The target is a glycosyl hydrolase family 32 N-terminal domain-containing protein from the FCB group of bacteria.

Target sequence: MLDTSPDSPGHVIKNGDEYLQFFSSTTRIPESQYVQRTLGIARTNDLDGSWSVDPTPMVPVEEQIENSSLYYEESINTWFLFTNHIGIEEGKEYTDAIWVYWSKDLNKWNPEHKAILLDGQNCKWSQKCIGLPSVLKTGRRLAIFYDGPGGNSTSHMKRNVGLAWLDLPLTIPTGN

Starting minibinder sequence: MVEFEVFFDDEEELRKALEEKLEEFVEILKNETGMSAEEVKRALKKIFGRHLRYYLRLLRRRR

Computed backbone of the complex, before any changes:
């Protein structure tokens, strides 16, 4: 049975005496079909208690990201946050790439500390719409599950699930 | 890289398609990683559960 609980314990991150969740948020832009997309942070000291929401998003809303899956790379004491970017083409929004941000501190994210993991340049079966990343450590490699409609489609309705691999341990890209 | 289609014309079809995909990926990861089938299945139920929740929102907006 699939676990459809929003932000179940498997997505809660313990950071010292605190538990964190990253969540997707949207705000409709007036008189536009676009929405402003961002990631927020919720916190608690008690999983059975209430969660408080940070007043500001993880990164500036101009980054236009949604969805998150995190991995901690112990060899360099660094968090990697996998997310999808939202592109706009001819007035239509779609998830257009998997981006990854990194930080040594879950409370501080520099939008310049990011890289493109997947987009139309390196995904053979879905060249425009790519999103919804989830990561799983599998020993020597990190599995990255993602989705897309295939081909040059930007459809939200017919989705395929893909699998990409990253060799572990993760490293910070050279030149950043 | 593994490609396949998920069709979701209604909620029951979507759930069935994702559960079939889960079983397919259980076999892939078991064969590729040496993880036990139970470890993989537990992890994938959470991952694909999130996908199901997301896709259910899309289905409900079509109405």
């Amino acid at each position: 049975m699939l676990d459809t609980s929003p932000d179940s314990p498997g997505h809660v991150i313990k950071n010292g005496d605190e538990y964190l969740q990253f969540f997707s948020s949207t705000t409709r832009i007036p008189e536009s079909q676009y929405v402003q997309r961002t990631l927020g942070i919720a916190r608690t000291n008690d999983l059975d208690g209430s969660w408080s929401v940070d007043p500001t998003p993880m990164v500036p809303v101009e980054e236009q990201i949604e969805n998150s899956s995190l991995y901690y790379e112990e060899s360099i004491n660094t968090w990697f946050l996998f997310t999808n970017h939202i592109g706009i083409e001819e007035g239509k929004e779609y998830t257009d790439a998997i981006w990854v941000y990194w930080s040594k501190d879950l409370n501080k994210w520099n939008p310049e500390h990011k890289a493109i993991l997947l987009d139309g340049q390196n995904c053979k079966w879905s060249q425009k719409c790519i999103g919804l990343p989830s990561v799983l450590k599998t020993g020597r490699r990190l599995a990255i599950f993602y989705d897309g409609p295939g081909g040059n489609s930007t459809s939200h309705m017919k989705r395929n699930v893909g699998l990409a691999w990253l060799d572990l341990p993760l490293t910070i890209p050279t030149g950043n | 890289m593994v490609e396949f289609e998920v069709f979701f014309d209604d909620e029951e079809e979507l759930r069935k398609a994702l559960e079939e995909k889960l079983e397919e990926f259980v076999e892939i990861l078991k064969n590729e990683t040496g993880m036990s089938a139970e470890e993989v299945k537990r992890a994938l139920k959470k991952i694909f559960g999130r996908h199901l929740r997301y896709y259910l929102r899309l289905l409900r907006r079509r109405r």

All structures and binding effects described here are computed predictions, and none has been measured.

## Variant 1: positions 1, 3, 24 and 43

Changing the binder's methionine 1 to glycine, glutamate 3 to histidine, glutamate 24 to lysine and alanine 43 to glutamate is predicted to be beneficial. On the binder's strand, Glu3 has no lasting contact with the target, whereas His3 lies against target Trp125 and Asn160. Gly1 grazes target Leu163, Lys24 in the first helix stays clear of the target, and Glu43 in the second helix keeps the contact Ala43 had with target Leu136. Hydrogen bonds also appear between binder Glu32 and target Arg141, and between binder Arg50 and the backbone of target Ser68.

A histidine ring suits an aromatic and polar patch, but the gain cannot be assigned to any one substitution. All four are carried forward, and this variant becomes the current lead.

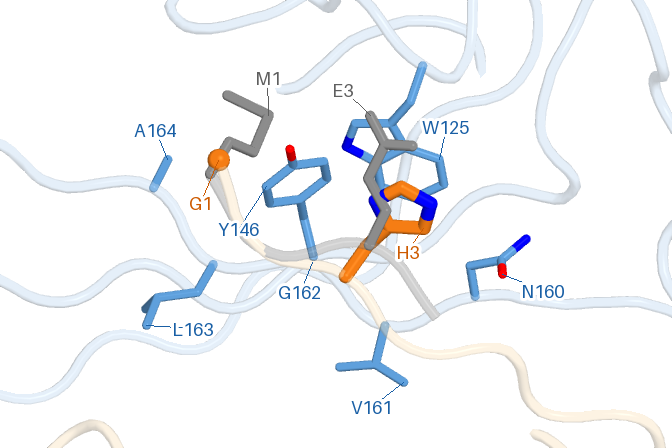
Methionine 1 to glycine and glutamate 3 to histidine near target Trp125, Asn160 and Leu163, with old side chains in gray, new ones in orange and target residues in blue. The close-ups each come from a single predicted structure, whose polar contacts are dashed; a bond that most other predictions lack is treated as absent in the text.

## Variant 2: position 55

Tyrosine 55 to methionine is predicted to be strongly deleterious. In the current lead, this second-helix tyrosine rests against target Leu132, Asp147 and Arg159 and hydrogen bonds to Asp147. Methionine offers neither a flat ring nor a hydroxyl, and the variant cannot be placed reliably on the target. The site probably needs the tyrosine's combination of shape and polarity, so Tyr55 stays.

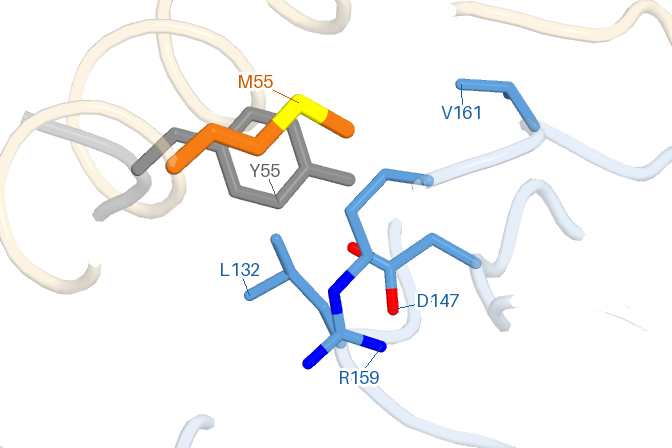
Tyrosine 55 to methionine, with target Leu132, Asp147, Arg159 and Val161.

## Variant 3: position 44

A strongly deleterious effect is predicted for leucine 44 to isoleucine. Either residue, on the second helix, contacts target Phe145. Elsewhere, binder Arg50 loses its hydrogen bonds to the backbone of target Ser68 and Pro133, and binder Glu32 loses its backbone hydrogen bond to target Arg141. New contacts form between Glu32 and target Trp165, and between binder His51 and the backbone of target Leu132.

Isoleucine branches closer to the backbone than leucine and may shift how the helix sits, although the local contact does not explain so large a loss. Leu44 is retained.

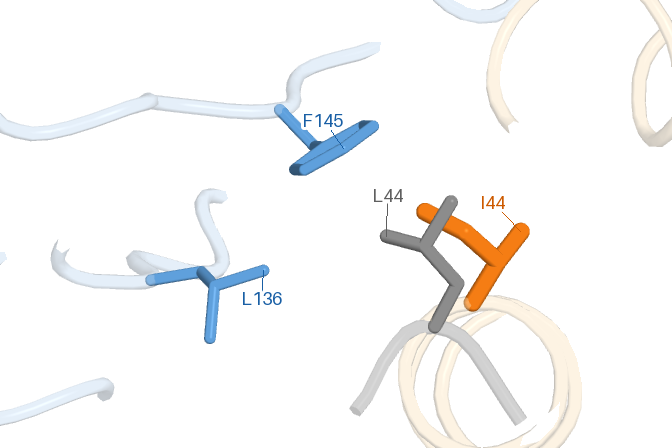
Leucine 44 to isoleucine beside target Leu136 and Phe145.

## Variant 4: positions 6, 25, 50 and 61

Together, valine 6 to leucine, phenylalanine 25 to lysine, arginine 50 to methionine and arginine 61 to leucine are predicted to be strongly deleterious. No dependable binding arrangement emerges. In the current lead, Val6 pairs its backbone with target Arg159, and Phe25 covers the hydrophobic target residues Phe145, Val161 and Leu163. Arg50 contacts target His11 and hydrogen bonds to Ser134 and the backbone of Ser68 and Pro133, while Arg61 lies near the like charge of target Arg37.

Putting a charge on the hydrophobic patch and removing the Arg50 hydrogen bonds are both plausible causes, but neither is tested alone. All four substitutions are dropped.

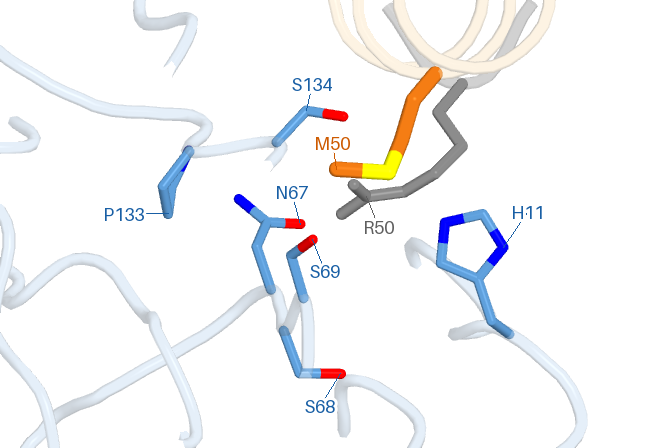
Arginine 50 to methionine, with target His11, Ser68, Pro133 and Ser134.

## Variant 5: position 51

Histidine 51 to phenylalanine is predicted to be beneficial. From the second helix, His51 reaches target Leu132 and Val161. Phe51 keeps both and adds target Phe145 and Tyr146. Nearby, binder Phe25 gains contact with target Gly162, while binder Phe48 loses touch with target Val161. A slightly larger, nonpolar ring probably fills this largely hydrophobic site better than histidine does. The variant becomes the current lead.

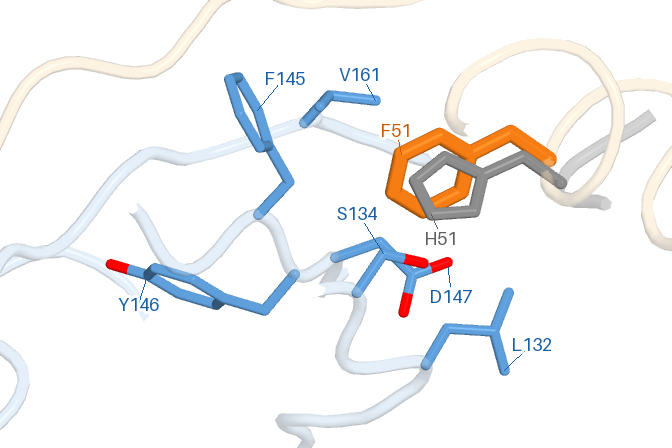
Histidine 51 to phenylalanine among target Leu132, Phe145, Tyr146 and Val161.

## Variant 6: position 5

The prediction for glutamate 5 to proline is beneficial. Glu5 leans on target Asn160, whereas Pro5 only brushes Asn160 and Arg159, so added contact does not account for the gain. The position lies between binder Phe4 and Val6, whose backbones hydrogen bond to the target's strand. Proline may hold this stretch in a shape suited to that pairing. Pro5 joins the current lead.

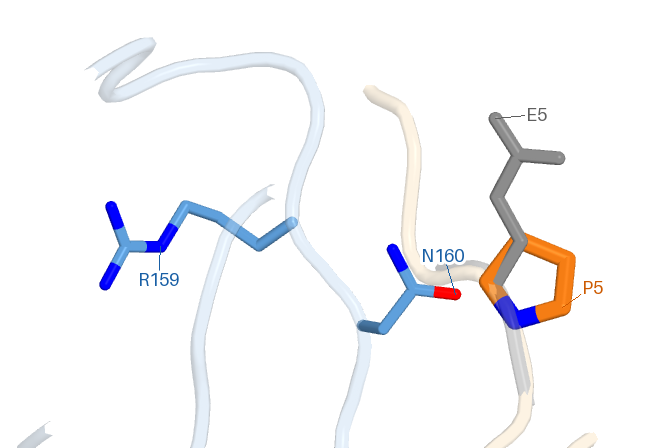
Glutamate 5 to proline next to target Arg159 and Asn160.

## Variant 7: position 25

Phenylalanine 25 to tyrosine is predicted to be neutral. The first-helix ring stays on target Phe145, Val161 and Leu163, loses Gly162 and gains a hydrogen bond to the backbone of Val161. That bond may only repay the cost of taking a hydroxyl out of water. Either aromatic residue appears to serve, and the current lead keeps Phe25.

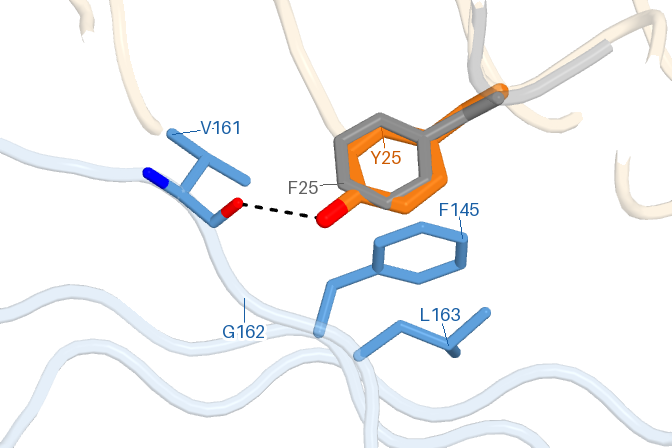
Phenylalanine 25 to tyrosine, with target Phe145, Val161, Gly162 and Leu163.

## Variant 8: position 7

Replacing phenylalanine 7 with valine is predicted to be neutral. Phe7, on the strand, lies along target Lys158 and Arg159, which the shorter valine does not reach consistently. Other contacts shift, with binder Phe8 meeting target Arg159 and binder Tyr55 leaving target Leu132. The ring at position 7 appears dispensable, but removing it brings no gain and the substitution is not adopted.

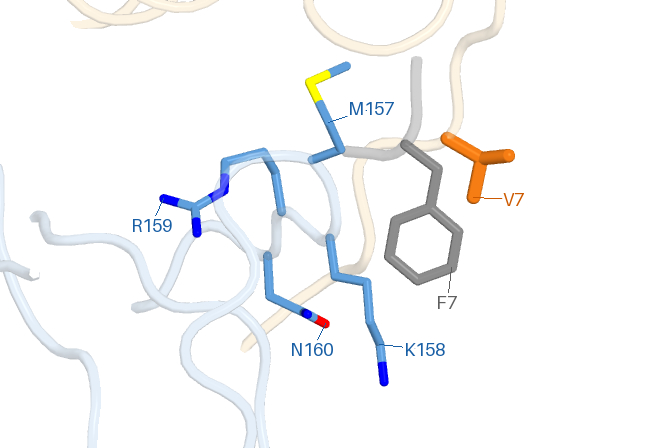
Phenylalanine 7 to valine near target Met157, Lys158 and Arg159.

## Variant 9: positions 8, 54, 62 and 63

The combination of phenylalanine 8 to alanine, tyrosine 54 to lysine, arginine 62 to serine and arginine 63 to glutamine is predicted to be neutral. The loop residues at 8 and 62 both give up contact with target Met157, and position 63 remains away from the target. On the second helix, Lys54 still touches target Leu132 but lacks the hydrogen bond Tyr54 makes to target Glu66.

The lost contacts may be minor, or they may be offset by gains such as a hydrogen bond from binder Arg50 to the backbone of target Pro133. The current lead is unchanged.

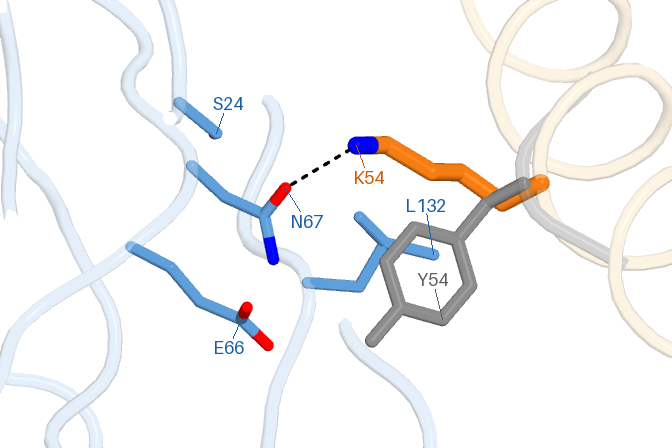
Tyrosine 54 to lysine, with target Glu66, Asn67 and Leu132.

## Variant 10: position 62

For arginine 62 to tryptophan, the predicted effect is neutral. This residue in the binder's tail trades contact with target Met157 for contact with target His156. A mobile chain end may gain little from a large ring, which also fits the tolerance of serine in variant 9. Arg62 stays.

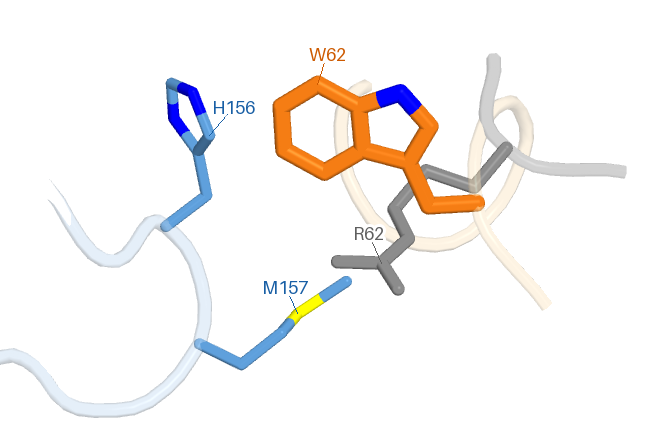
Arginine 62 to tryptophan beside target His156 and Met157.

## Variant 11: position 3

Histidine 3 to tryptophan is predicted to be deleterious. Trp3 meets the same target residues as His3, Trp125 and Asn160. Elsewhere, binder Phe7 loses target Lys158 and binder Phe51 gains target Asp147. The bulkier ring finds no new partner and may disturb the strand, though the contacts give no clear cause. His3 is kept.

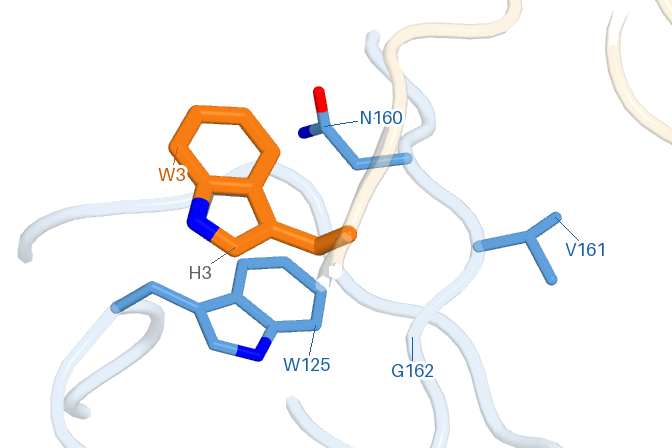
Histidine 3 to tryptophan near target Trp125 and Asn160.

## Variant 12: positions 4, 43, 52 and 59

Phenylalanine 4 to tyrosine, glutamate 43 to phenylalanine, leucine 52 to aspartate and leucine 59 to histidine are jointly predicted to be strongly deleterious. The position of this variant on the target is uncertain. In the current lead, Phe4 pairs its backbone with target Val161. Along the second helix, Glu43 touches target Leu136, Leu52 touches target Leu2 and Thr4, and Leu59 touches target Met157.

Aspartate is a poor helix former, and the other substitutions alter bulk or polarity at the interface, but their effects cannot be separated. None is carried forward.

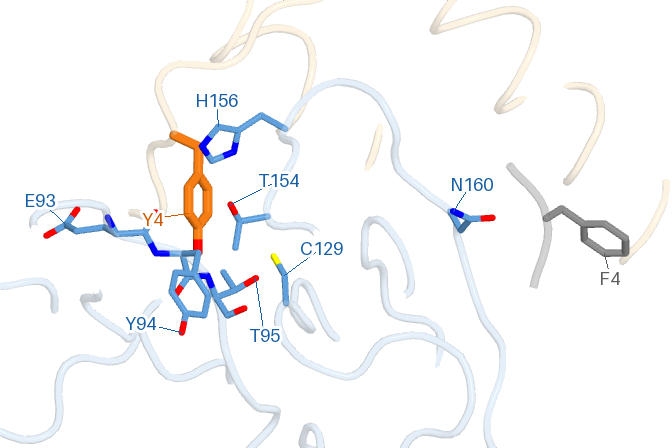
Phenylalanine 4 to tyrosine, with the variant overlaid on the earlier design's pose and target Tyr94, Thr95, His156 and Asn160 drawn.

## Variant 13: position 52

On its own, leucine 52 to phenylalanine is predicted to be neutral. Both side chains rest against Leu2 and Thr4 in the target's N-terminal loop. There seems to be room for a ring but nothing further for it to engage, and Leu52 remains.

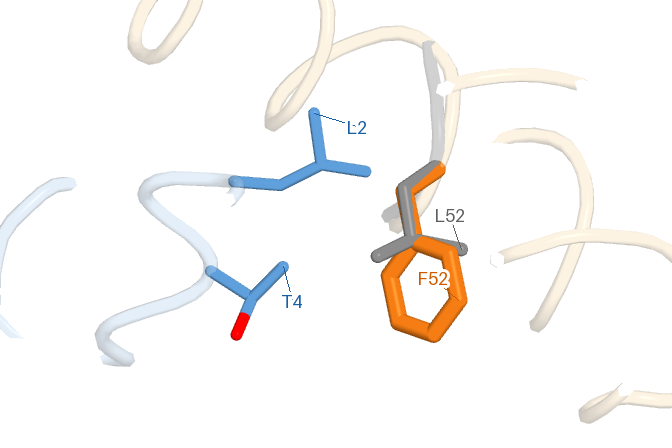
Leucine 52 to phenylalanine, with target Leu2 and Thr4.

## Variant 14: position 5

A deleterious effect is predicted for proline 5 to glutamine. Gln5 makes fuller contact with target Asn160 than proline does, much as the original glutamate did. Since both the charged and the uncharged flexible side chain fare worse than proline, its advantage probably comes from backbone restraint more than from removing a charge. The current lead keeps Pro5.

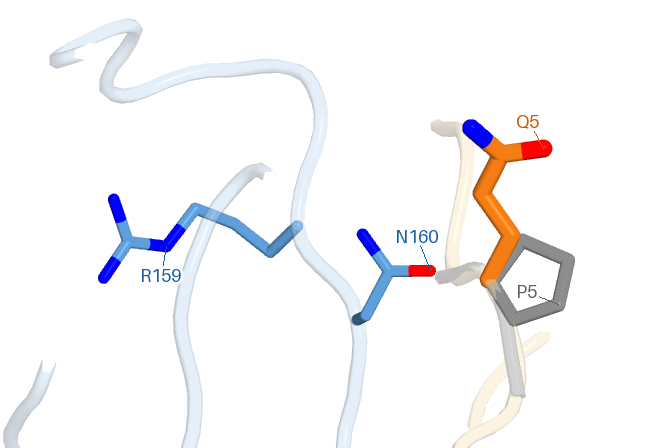
Proline 5 to glutamine next to target Arg159 and Asn160.

## Variant 15: position 52

Leucine 52 to arginine is predicted to be neutral. Arg52 lets go of target Leu2 and Thr4, while binder Leu58 settles against target His156. With both phenylalanine and arginine tolerated, the contacts at position 52 appear to contribute little, although that does not establish that the aspartate in variant 12 is harmless. The substitution is not kept.

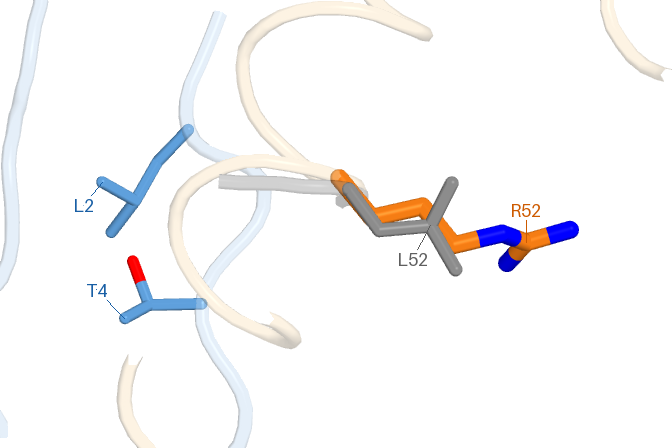
Leucine 52 to arginine, with target Leu2 and Thr4.

## Variant 16: position 48

Changing phenylalanine 48 to histidine is predicted to be deleterious. Phe48, on the second helix, lies against target Leu2 and Phe145, and His48 holds neither contact. The smaller, more polar ring probably leaves this hydrophobic area poorly covered. This mirrors position 51, where phenylalanine is also favored over histidine. Phe48 stays.

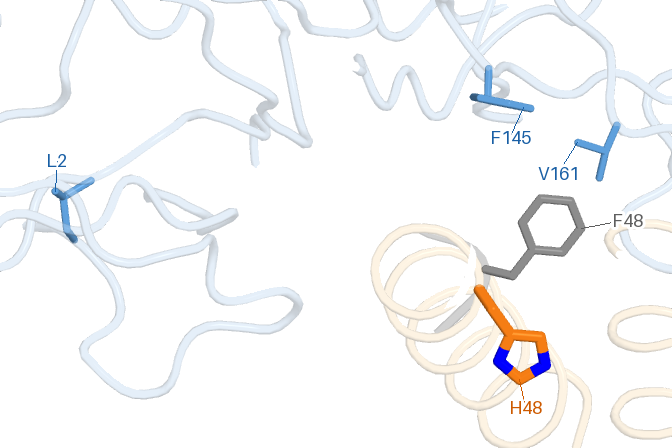
Phenylalanine 48 to histidine near target Leu2, Phe145 and Val161.

## Variant 17: positions 4, 29, 47 and 55

The set of phenylalanine 4 to leucine, leucine 29 to tyrosine, isoleucine 47 to phenylalanine and tyrosine 55 to tryptophan is predicted to be strongly deleterious. It yields no credible placement on the target. In the current lead, Phe4 takes part in the strand pairing, Leu29 contacts target Phe145 and Trp165, and Ile47 contacts target Ser134 and Phe145.

Larger rings at 29 and 47 could crowd Phe145, and Trp55, like the earlier methionine, lacks the hydroxyl that bonds to target Asp147. No single cause is isolated, and the set is discarded.

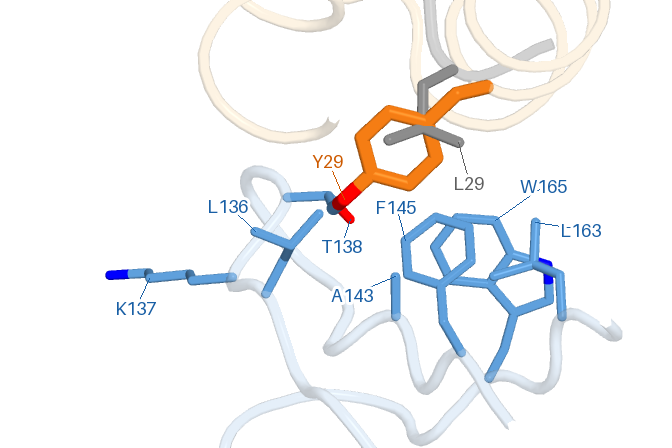
Leucine 29 to tyrosine, with target Leu136, Thr138, Phe145, Leu163 and Trp165.

## Variant 18: position 58

Leucine 58 to alanine is predicted to be beneficial. Near the end of the second helix, Leu58 only skims target His156, and Ala58 lightly touches both His156 and Met157. Binder Phe51 gains target Asp147 and binder Leu56 gains target Thr4, while Tyr55 loses target Leu132 and Glu32 loses its backbone hydrogen bond to target Arg141.

A small, helix-favoring residue may let the helix seat more comfortably, though these mixed changes do not settle the reason. The variant becomes the current lead.

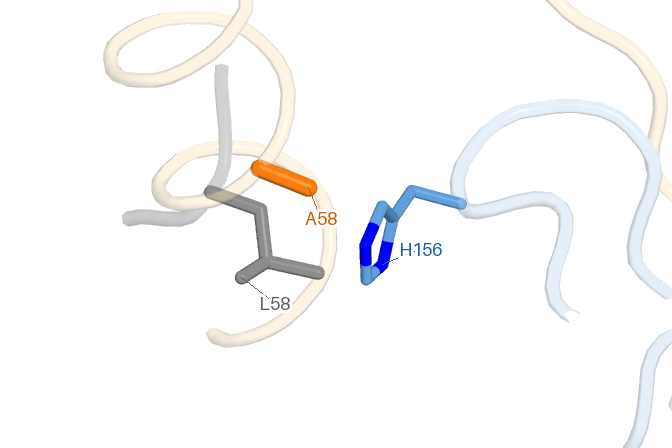
Leucine 58 to alanine beside target His156.

## Variant 19: position 56

The predicted effect of leucine 56 to methionine is neutral. Leu56, on the second helix, touches target Thr4, and the more flexible methionine does not maintain that contact. As at position 52, contact with this part of the target's N-terminal loop seems to matter little. Leu56 is retained.

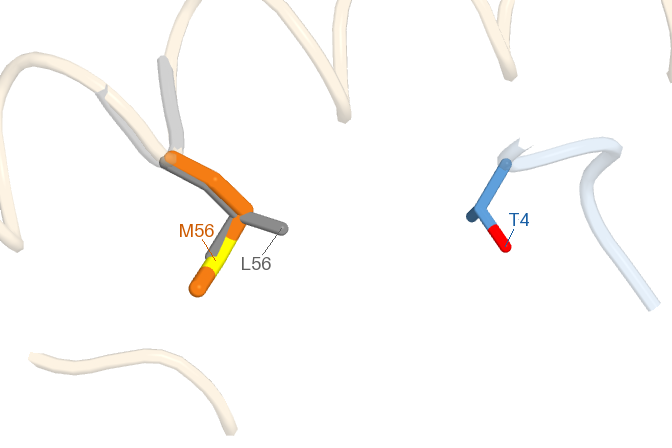
Leucine 56 to methionine near target Thr4.

## The final design and the target's preferences

The best design overall is variant 18, which carries Gly1, His3, Pro5, Lys24, Glu43, Phe51 and Ala58. It is predicted to bind far better than the starting design, and its interface is modelled with confidence.

Final sequence: GVHFPVFFDDEEELRKALEEKLEKFVEILKNETGMSAEEVKRELKKIFGRFLRYYLRALRRRR

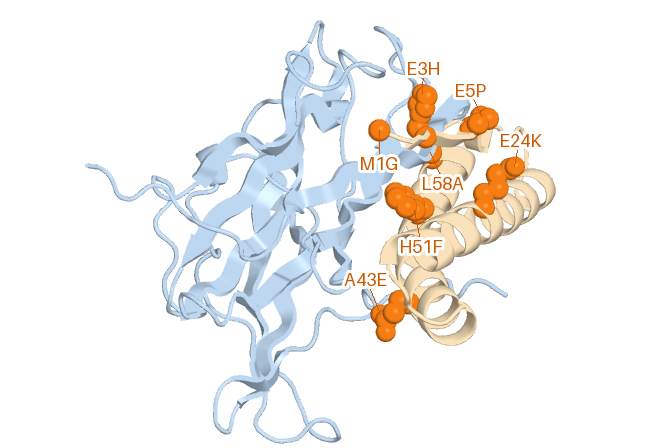
The whole final complex, with the target in pale blue, the binder in pale orange and the side chains that differ from the start as orange spheres.

The predictions favor a binder that pairs a strand with the target, using the backbones of binder residues 2, 4, 6 and 8 against target Leu163, Val161, Arg159 and Met157. Along that strand, proline is preferred to glutamate or glutamine at position 5, and histidine to tryptophan at position 3.

The helices should cover the hydrophobic surface around target Phe145 and Val161. The models favor phenylalanine at binder positions 48 and 51, phenylalanine or tyrosine at 25, and leucine at 44. Leu29 and Ile47 share this surface, though neither is tested alone. At its polar edge, binder Tyr55 bonds to target Asp147 and appears especially important. Binder Arg50 bonds to target Ser68, Pro133 and Ser134, but its individual contribution is unresolved. Alanine is preferred to leucine at 58, while binder positions 7, 52, 56 and 62 tolerate change.

The predictions argue against histidine in place of the central phenylalanines, isoleucine at 44, extra bulk at 3, and giving up the tyrosine at 55.